Scientist: How does a nanobody grip a largely helical surface where greasy side chains sit among arginines and glutamates? It has to cover the former without stranding the charges. Our target is a LysR-family regulatory helix-turn-helix protein from Aquisalimonas.

Target sequence: MTSLAHPQQGQPTPLPARLPNMQALRAFEAAARSGSFTRAAEELYLTQSAVTYQIRNLEDYLGTSLFQRLHRGIRLTNAGRAVYNDISRGLALIGESLTSVSGAPGATRAISRRMEDAPDPPSA

Starting nanobody: QVQLVESGGGLVQAGGSLRLSCAASGYNFVISAMGWFRQAPGKEREGVAAMRWRSGSTLYADSVKGRFTISRDKGKNTVYLQMDSLKPEDTATYYCAALVTSASFRPTVHWGQGTQVTVSS

This is the structural model for those sequences.
Amino acid sequence: MTSLAHPQQGQPTPLPARLPNMQALRAFEAAARSGSFTRAAEELYLTQSAVTYQIRNLEDYLGTSLFQRLHRGIRLTNAGRAVYNDISRGLALIGESLTSVSGAPGATRAISRRMEDAPDPPSA
Amino acid sequence: QVQLVESGGGLVQAGGSLRLSCAASGYNFVISAMGWFRQAPGKEREGVAAMRWRSGSTLYADSVKGRFTISRDKGKNTVYLQMDSLKPEDTATYYCAALVTSASFRPTVHWGQGTQVTVSS
Repeated sequence: MTSLAHPQQGQPTPLPARLPNMQALRAFEAAARSGSFTRAAEELYLTQSAVTYQIRNLEDYLGTSLFQRLHRGIRLTNAGRAVYNDISRGLALIGESLTSVSGAPGATRAISRRMEDAPDPPSA
Repeated sequence: QVQLVESGGGLVQAGGSLRLSCAASGYNFVISAMGWFRQAPGKEREGVAAMRWRSGSTLYADSVKGRFTISRDKGKNTVYLQMDSLKPEDTATYYCAALVTSASFRPTVHWGQGTQVTVSS
């Protein structure tokens, strides 16, 4: 009697034992957006070697490169482009969520004052 | 990068109404708050109305309470200012502002280019 495997309803893939840390995701996003490990380091208050280390950890976790070196600077690989917008949007949502939990009664006034005190709009 | 575009300004008689709109567009940002500011010639910019995006909490300048209403459409990333019972002293350039959070976790303020509102007596 021959047993033929039927397609099974998919089982959830187990989570890896180790997940990327937040700083690796932040290093990736900053480097991708700026096109430069040096600029990412400046933005994140890290050394360039720390940025490189964080990005390498993320690439090792994913098993693929996220950047390629250019004559000047860096650019995303196909894998890097595939995840960039979702990682960037996810970080923005996390950041906003963390800051919003301090919703004291005067929070709208504080936000209005922050907007009022901001630099004038740039010229068109 | 976030861009804000205001519309709806114009010339109106005292006692009339206008509705301003401001649409936020761009990538990879989350709106924390939006508001309306105005500046008349020779005067400092002043806050008119503001709204926290998630909760909908509002704040109004005393000079516009009861006459102006801020509202939003979250699906369109658009804030509105309904201006009723307009007075000549409401004449100003009206600017939309947004406080947004991006992947950097540092909130930034972005401005529209402004729309003129003129209220004639």

Colleague: Every structure and binding effect here is a prediction, and nothing has been measured. Numbering is sequential along each chain, with no antibody scheme. Each mutant is built on the running best and compared with it.

Scientist: Start with binder swaps V30->G, L59->P and L99->F. V30 rests on target A92, L93 and E96, L59 on T108 and R109, and L99 on I111 and R114.

Colleague: Computed binding goes down sharply, and the binder has no reliable placement. All three CDR loops change at a contact, so no one swap can be blamed.

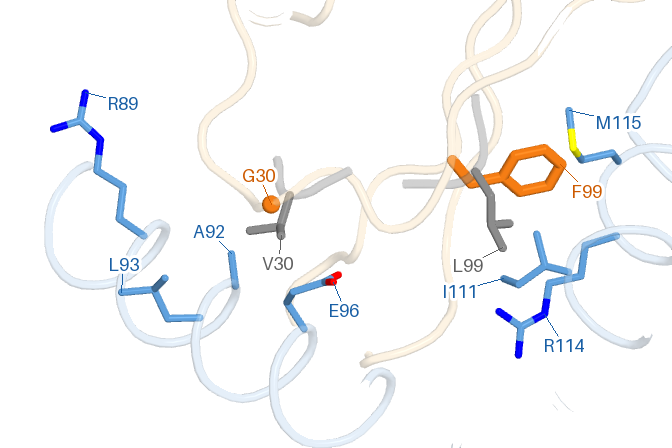
L99->F and V30->G near target A92, E96, I111 and R114, with old side chains gray, new ones orange and target residues blue. Here and below, any dashes link polar atoms that lie close in one sampled model; the discussion ignores those that don't recur across predictions.

Scientist: What about L99->I with F105->V? Both are in CDR3, where F105 lies against target L91 and G95.

Colleague: Computed binding goes down, leaving the docking uncertain. Both replacements branch close to the backbone and may lack the reach of the originals.

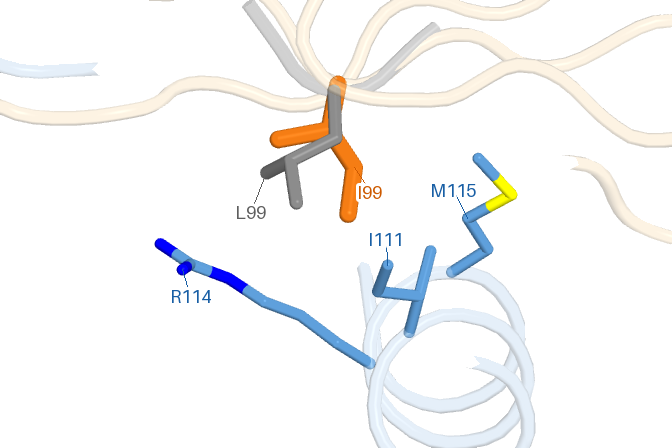
L99->I beside target I111, R114 and M115.

Scientist: And I31->P with S57->R? I31 only grazes target E96, and S57 grazes T108.

Colleague: Down goes computed binding, with no dependable structure to inspect. Proline might distort CDR1, or arginine might crowd the edge of CDR2.

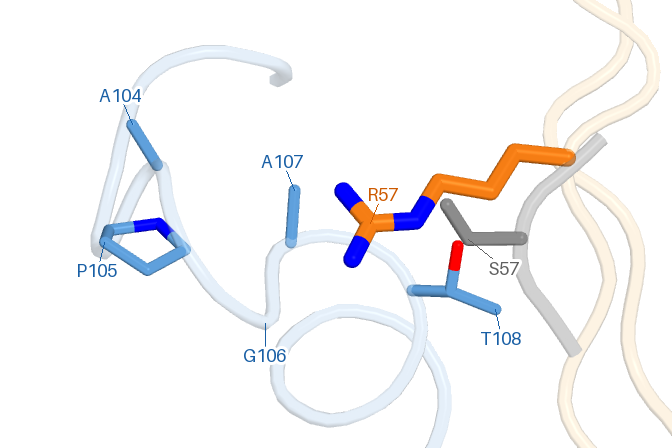
S57->R beside target residues A104 through T108.

Scientist: Try F29->L and A98->T. The old residues just brush target A92 and M115, respectively.

Colleague: Computed binding holds about level. L29 makes a backbone hydrogen bond to target R89 and binder T101 bonds to E96, but binder N28 loses target N85 and S88. Gains and losses may cancel, and we keep the starting design.

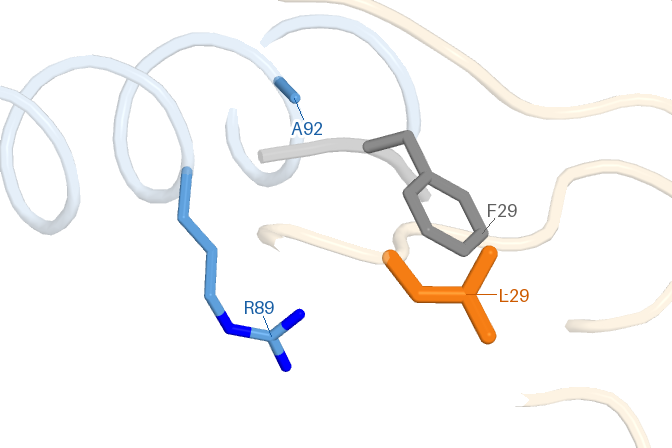
F29->L near target R89 and A92.

Scientist: Next, G35->K, A50->G and L99->F. G35 skims target M115, A50 skims T108 and S112, and L99 sits on I111 and R114.

Colleague: Computed binding goes down, and the arrangement is unresolved. Lysine could be hard to accommodate beside the target's methionine, though the other swaps cloud that reading.

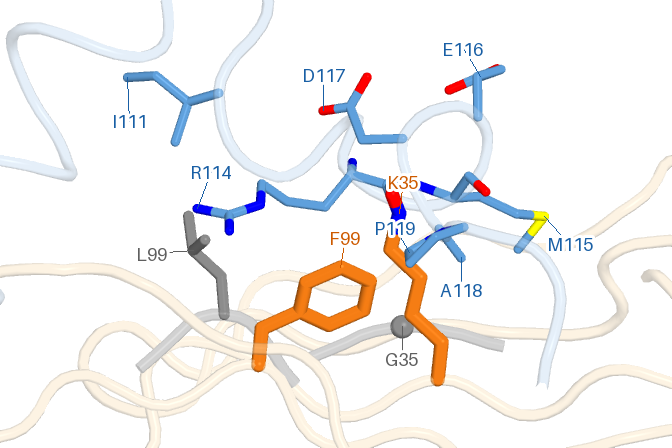
L99->F and G35->K near target I111, R114, M115 and E116.

Scientist: How does F29->N with L99->P fare, given F29's light touch on target A92 and L99's hold on I111 and R114?

Colleague: There is a large drop in computed binding and no trustworthy complex. Every mutant replacing L99 has lost ground, which suggests leucine fits here, although it never changes alone.

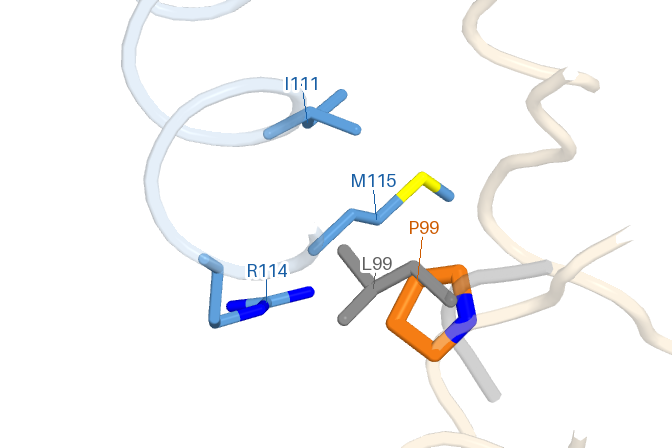
L99->P beside target I111, R114 and M115.

Scientist: Consider Y27->Q and S102->T. Y27 has no steady partner, and S102 hardly reaches target A92.

Colleague: Computed binding goes up, making this the running best. Q27 brushes target N85, T102 brushes L91 and A92, and binder R45 gains contact with P121. Such small changes don't clearly explain the gain.

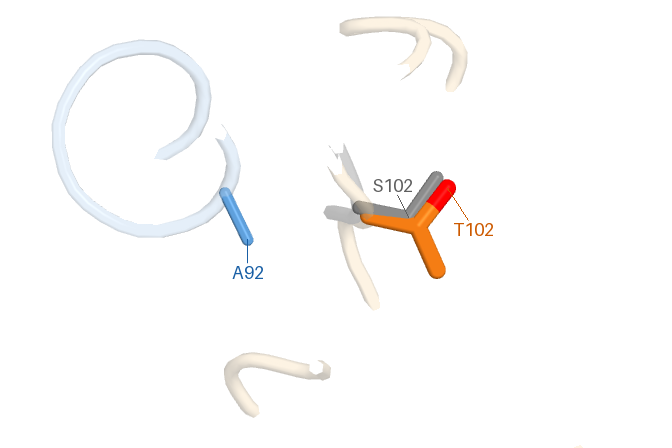
S102->T beside target A92.

Scientist: Then L59->Y, T101->I and S104->T? L59 now only skims target T108 and S112, T101 rests on G95 and E96, and S104 grazes R26, R33 and E43.

Colleague: Up goes computed binding, and all three carry forward. Y59 spreads across target T108, R109 and S112, while I101 and T104 keep their predecessors' partners. The ring plausibly covers more helix, and isoleucine may suit the surface left open by target G95.

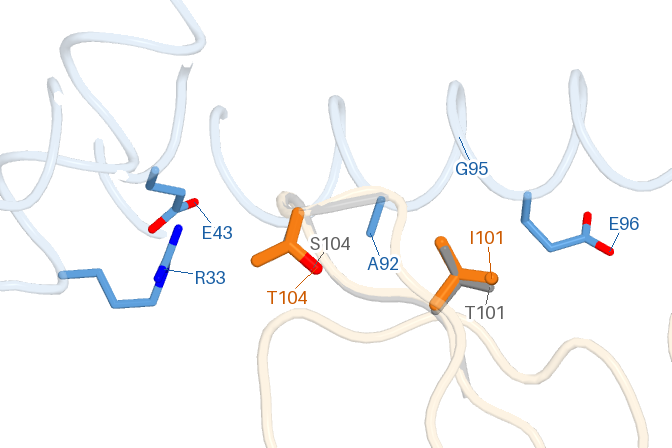
T101->I and S104->T near target R33, E43, G95 and E96.

Scientist: In CDR1, take F29->T, V30->G and S32->I. V30 lies on target A92, L93 and E96, while F29 barely meets A92 and S32 barely meets E96.

Colleague: Computed binding goes up, giving a new running best. T29 hydrogen-bonds to target S88 and nestles against N85 and R89. I32 covers A92 and E96 as G30 withdraws. Binder Q27 bonds to the backbone of target R33, and binder R52 takes over from R54 in the salt bridge to E96. The loop seems to reseat, with credit shared.

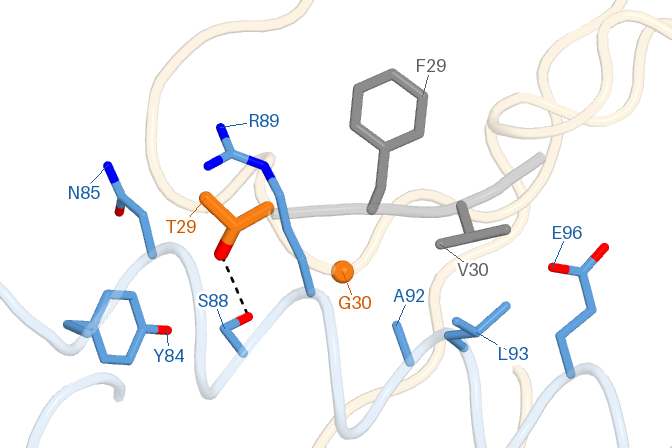
F29->T and V30->G near target N85, S88, R89 and A92.

Scientist: What of Y59->Q, I101->Y and P107->W? Y59 covers its target patch and hydrogen-bonds to R109, I101 meets A92, G95 and E96, and P107 grazes T99 and R114.

Colleague: Computed binding falls steeply, with no credible docking. Two large rings may overcrowd CDR3 just as CDR2 loses its tyrosine.

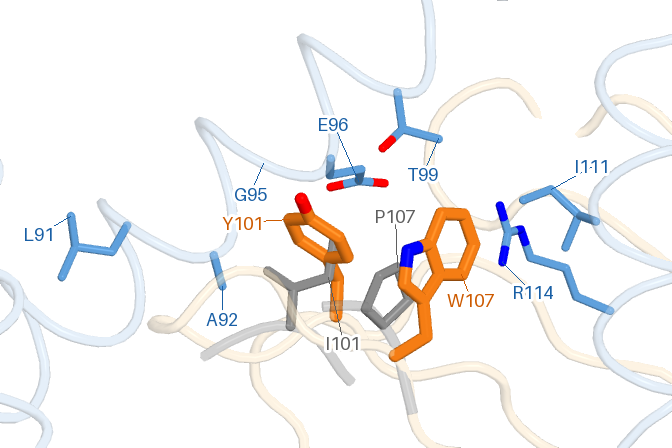
I101->Y and P107->W near target G95, E96, T99 and R114.

Scientist: And N28->T with S55->D? Neither old residue now touches the target steadily.

Colleague: Computed binding goes up, so both join the running best. Neither new residue has a steady partner either. Binder S57 gains a hydrogen bond to target T108, while R45 loses P121 and R52 loses T108. The effect may be indirect, and the contacts leave it unexplained.

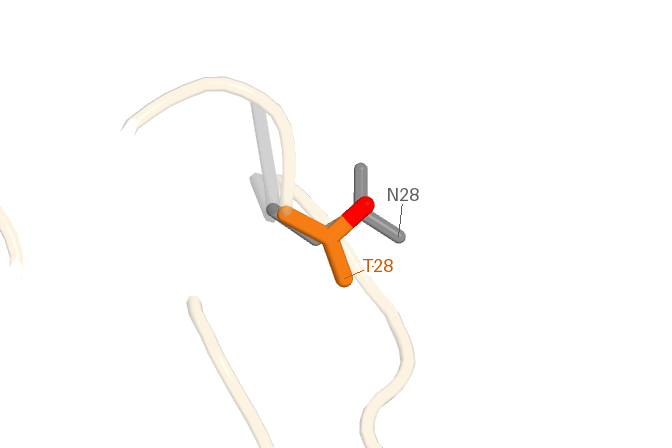
N28->T, with no target residue close enough to draw.

Scientist: Now A103->E, F105->M and V109->T. A103 sits against target R26 and E29, bonding through its backbone. F105 covers L91, I94, G95 and L98, and V109 covers M115 and A118.

Colleague: Computed binding goes down a long way, and the placement becomes doubtful. Glutamate could repel target E29, while the other swaps may weaken two hydrophobic contacts.

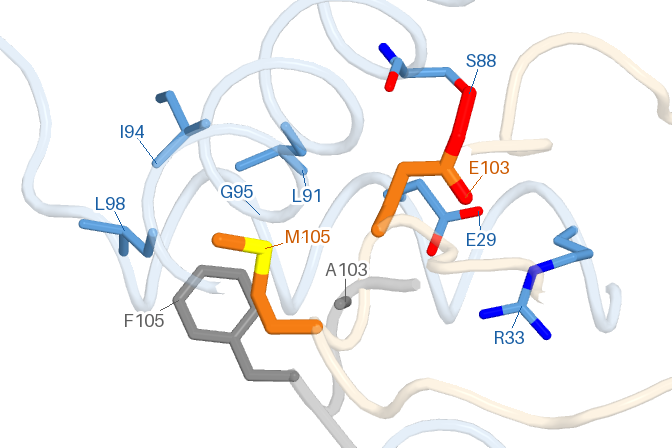
A103->E and F105->M near target E29, L91, I94 and L98.

Scientist: What happens with G35->A and R52->Y? G35 skims target M115, and R52 forms a salt bridge with E96 while leaning on I111.

Colleague: The fall in computed binding is large. A35 does contact target M115, and Y52 hydrogen-bonds to E96, but the salt bridge is gone. Binder A50, S57 and Y59 also lose contacts. A neutral ring probably substitutes poorly for arginine, though the alanine may contribute.

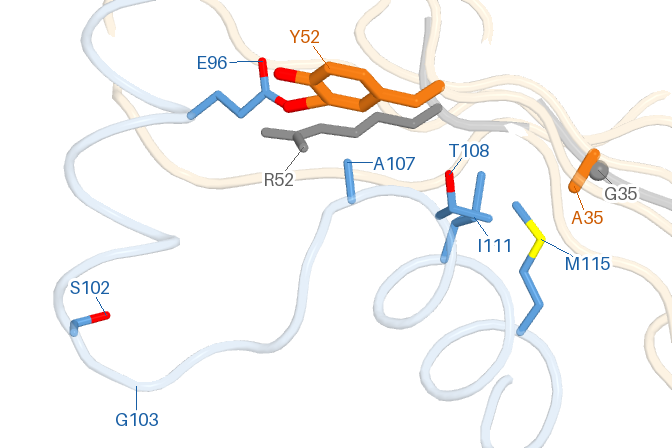
R52->Y and G35->A near target E96, A107, I111 and M115.

Scientist: Take G30->R and I32->V. G30 brushes target S88 and A92, and I32 rests on A92 and E96.

Colleague: Computed binding goes down heavily. V32 keeps the same partners, and R30 forms a salt bridge with target E29, but it also approaches the positive R33. Binder A50, R52 and Y59 each lose a contact. Repulsion and bulk may outweigh the new ion pair.

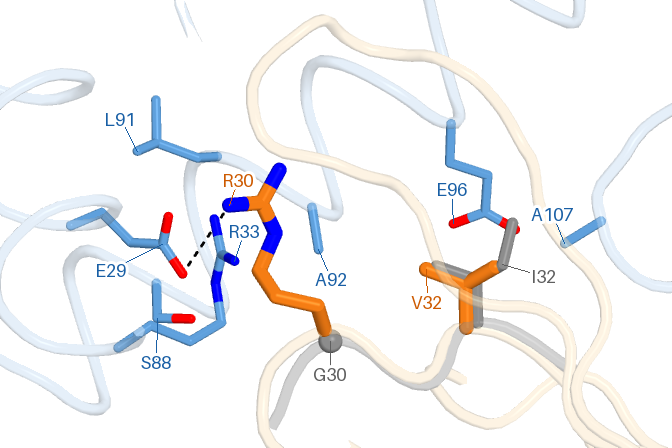
G30->R and I32->V near target E29, R33, A92 and E96.

Scientist: Suppose we revert three positions with I32->S, Y59->L and T104->S. I32 meets target A92 and E96, Y59 spans T108, R109 and S112, and T104 now leans on E43.

Colleague: That sends computed binding down. S32 hydrogen-bonds to target E96 but leaves A92, L59 misses S112, and S104 still meets E43. Reduced coverage of the helices is a likely cost.

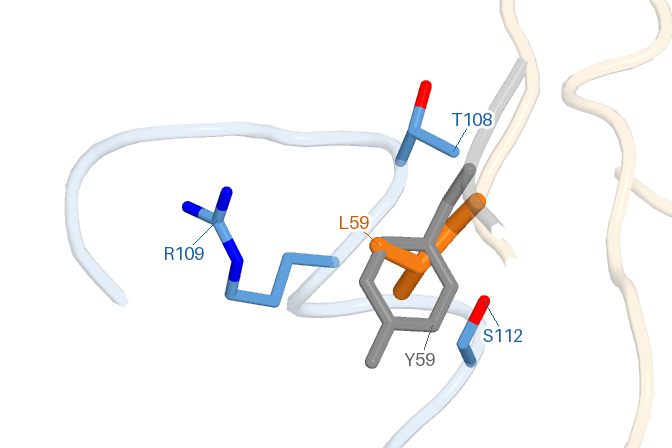
Y59->L beside target T108, R109 and S112.

Scientist: How about T58->I and T104->I? T58 just skims target T108, and T104 touches E43.

Colleague: Computed binding goes down, although both isoleucines keep those partners. The contacts give no clear cause. Perhaps these polar surroundings favor a hydroxyl over more hydrocarbon.

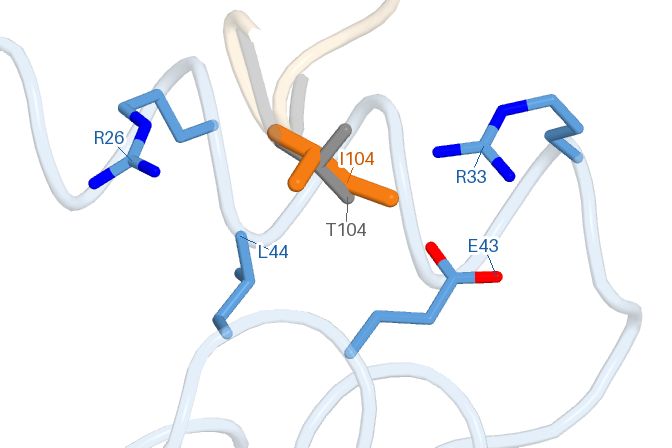
T104->I near target R26, R33, E43 and L44.

Scientist: And T29->I, T58->I and Y59->G? T29 bonds to target S88 between N85 and R89, T58 skims T108, and Y59 covers T108, R109 and S112.

Colleague: Computed binding goes down markedly. I29 touches target Y84, N85 and S88 without the hydrogen bond, while I58 and G59 only graze T108. Losing both the bond and the ring probably matters.

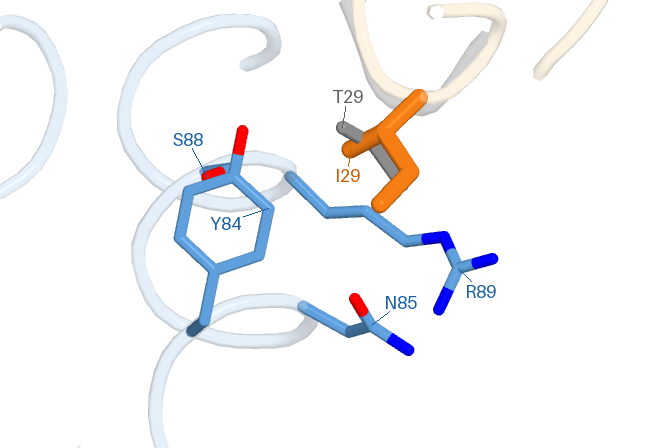
T29->I near target Y84, N85, S88 and R89.

Scientist: Which design comes out best overall?

Colleague: The running best that acquired N28->T and S55->D. It also carries Y27->Q, F29->T, V30->G, S32->I, L59->Y, T101->I, S102->T and S104->T. Its computed binding is far above the start's, with a confidently predicted interface.

Final nanobody: QVQLVESGGGLVQAGGSLRLSCAASGQTTGIIAMGWFRQAPGKEREGVAAMRWRDGSTYYADSVKGRFTISRDKGKNTVYLQMDSLKPEDTATYYCAALVITATFRPTVHWGQGTQVTVSS

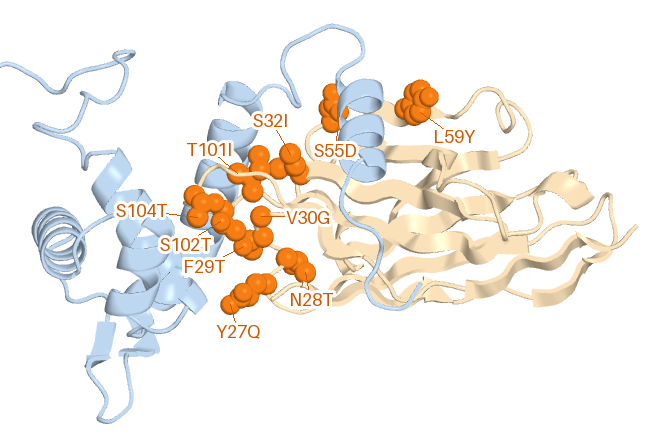
The whole final complex, with the target pale blue, the binder pale orange and side chains that differ from the start as orange spheres.

Scientist: So what does this target want?

Colleague: The predictions favor hydrophobic cover on its helices: binder I32 and I101 around target A92 and E96, F105 over L91, I94 and L98, and L99, V109 and F37 around M115. Binder Y59 suits the broad patch at target T108, R109 and S112.

They also favor well-placed polar partners: binder R52 for target E96, T29 for S88, Q27 and T102 for R33, and the backbone of A103 for R26 and E29. Framework R45 and W111 hold the target's tail.

The models lean toward small residues at binder positions 30, 35 and 103. They disfavor mutants that put charge there, introduce prolines, add large rings to CDR3, or replace L99, F105, R52 or Y59. Since the swaps always come in groups, each single-position preference remains an inference.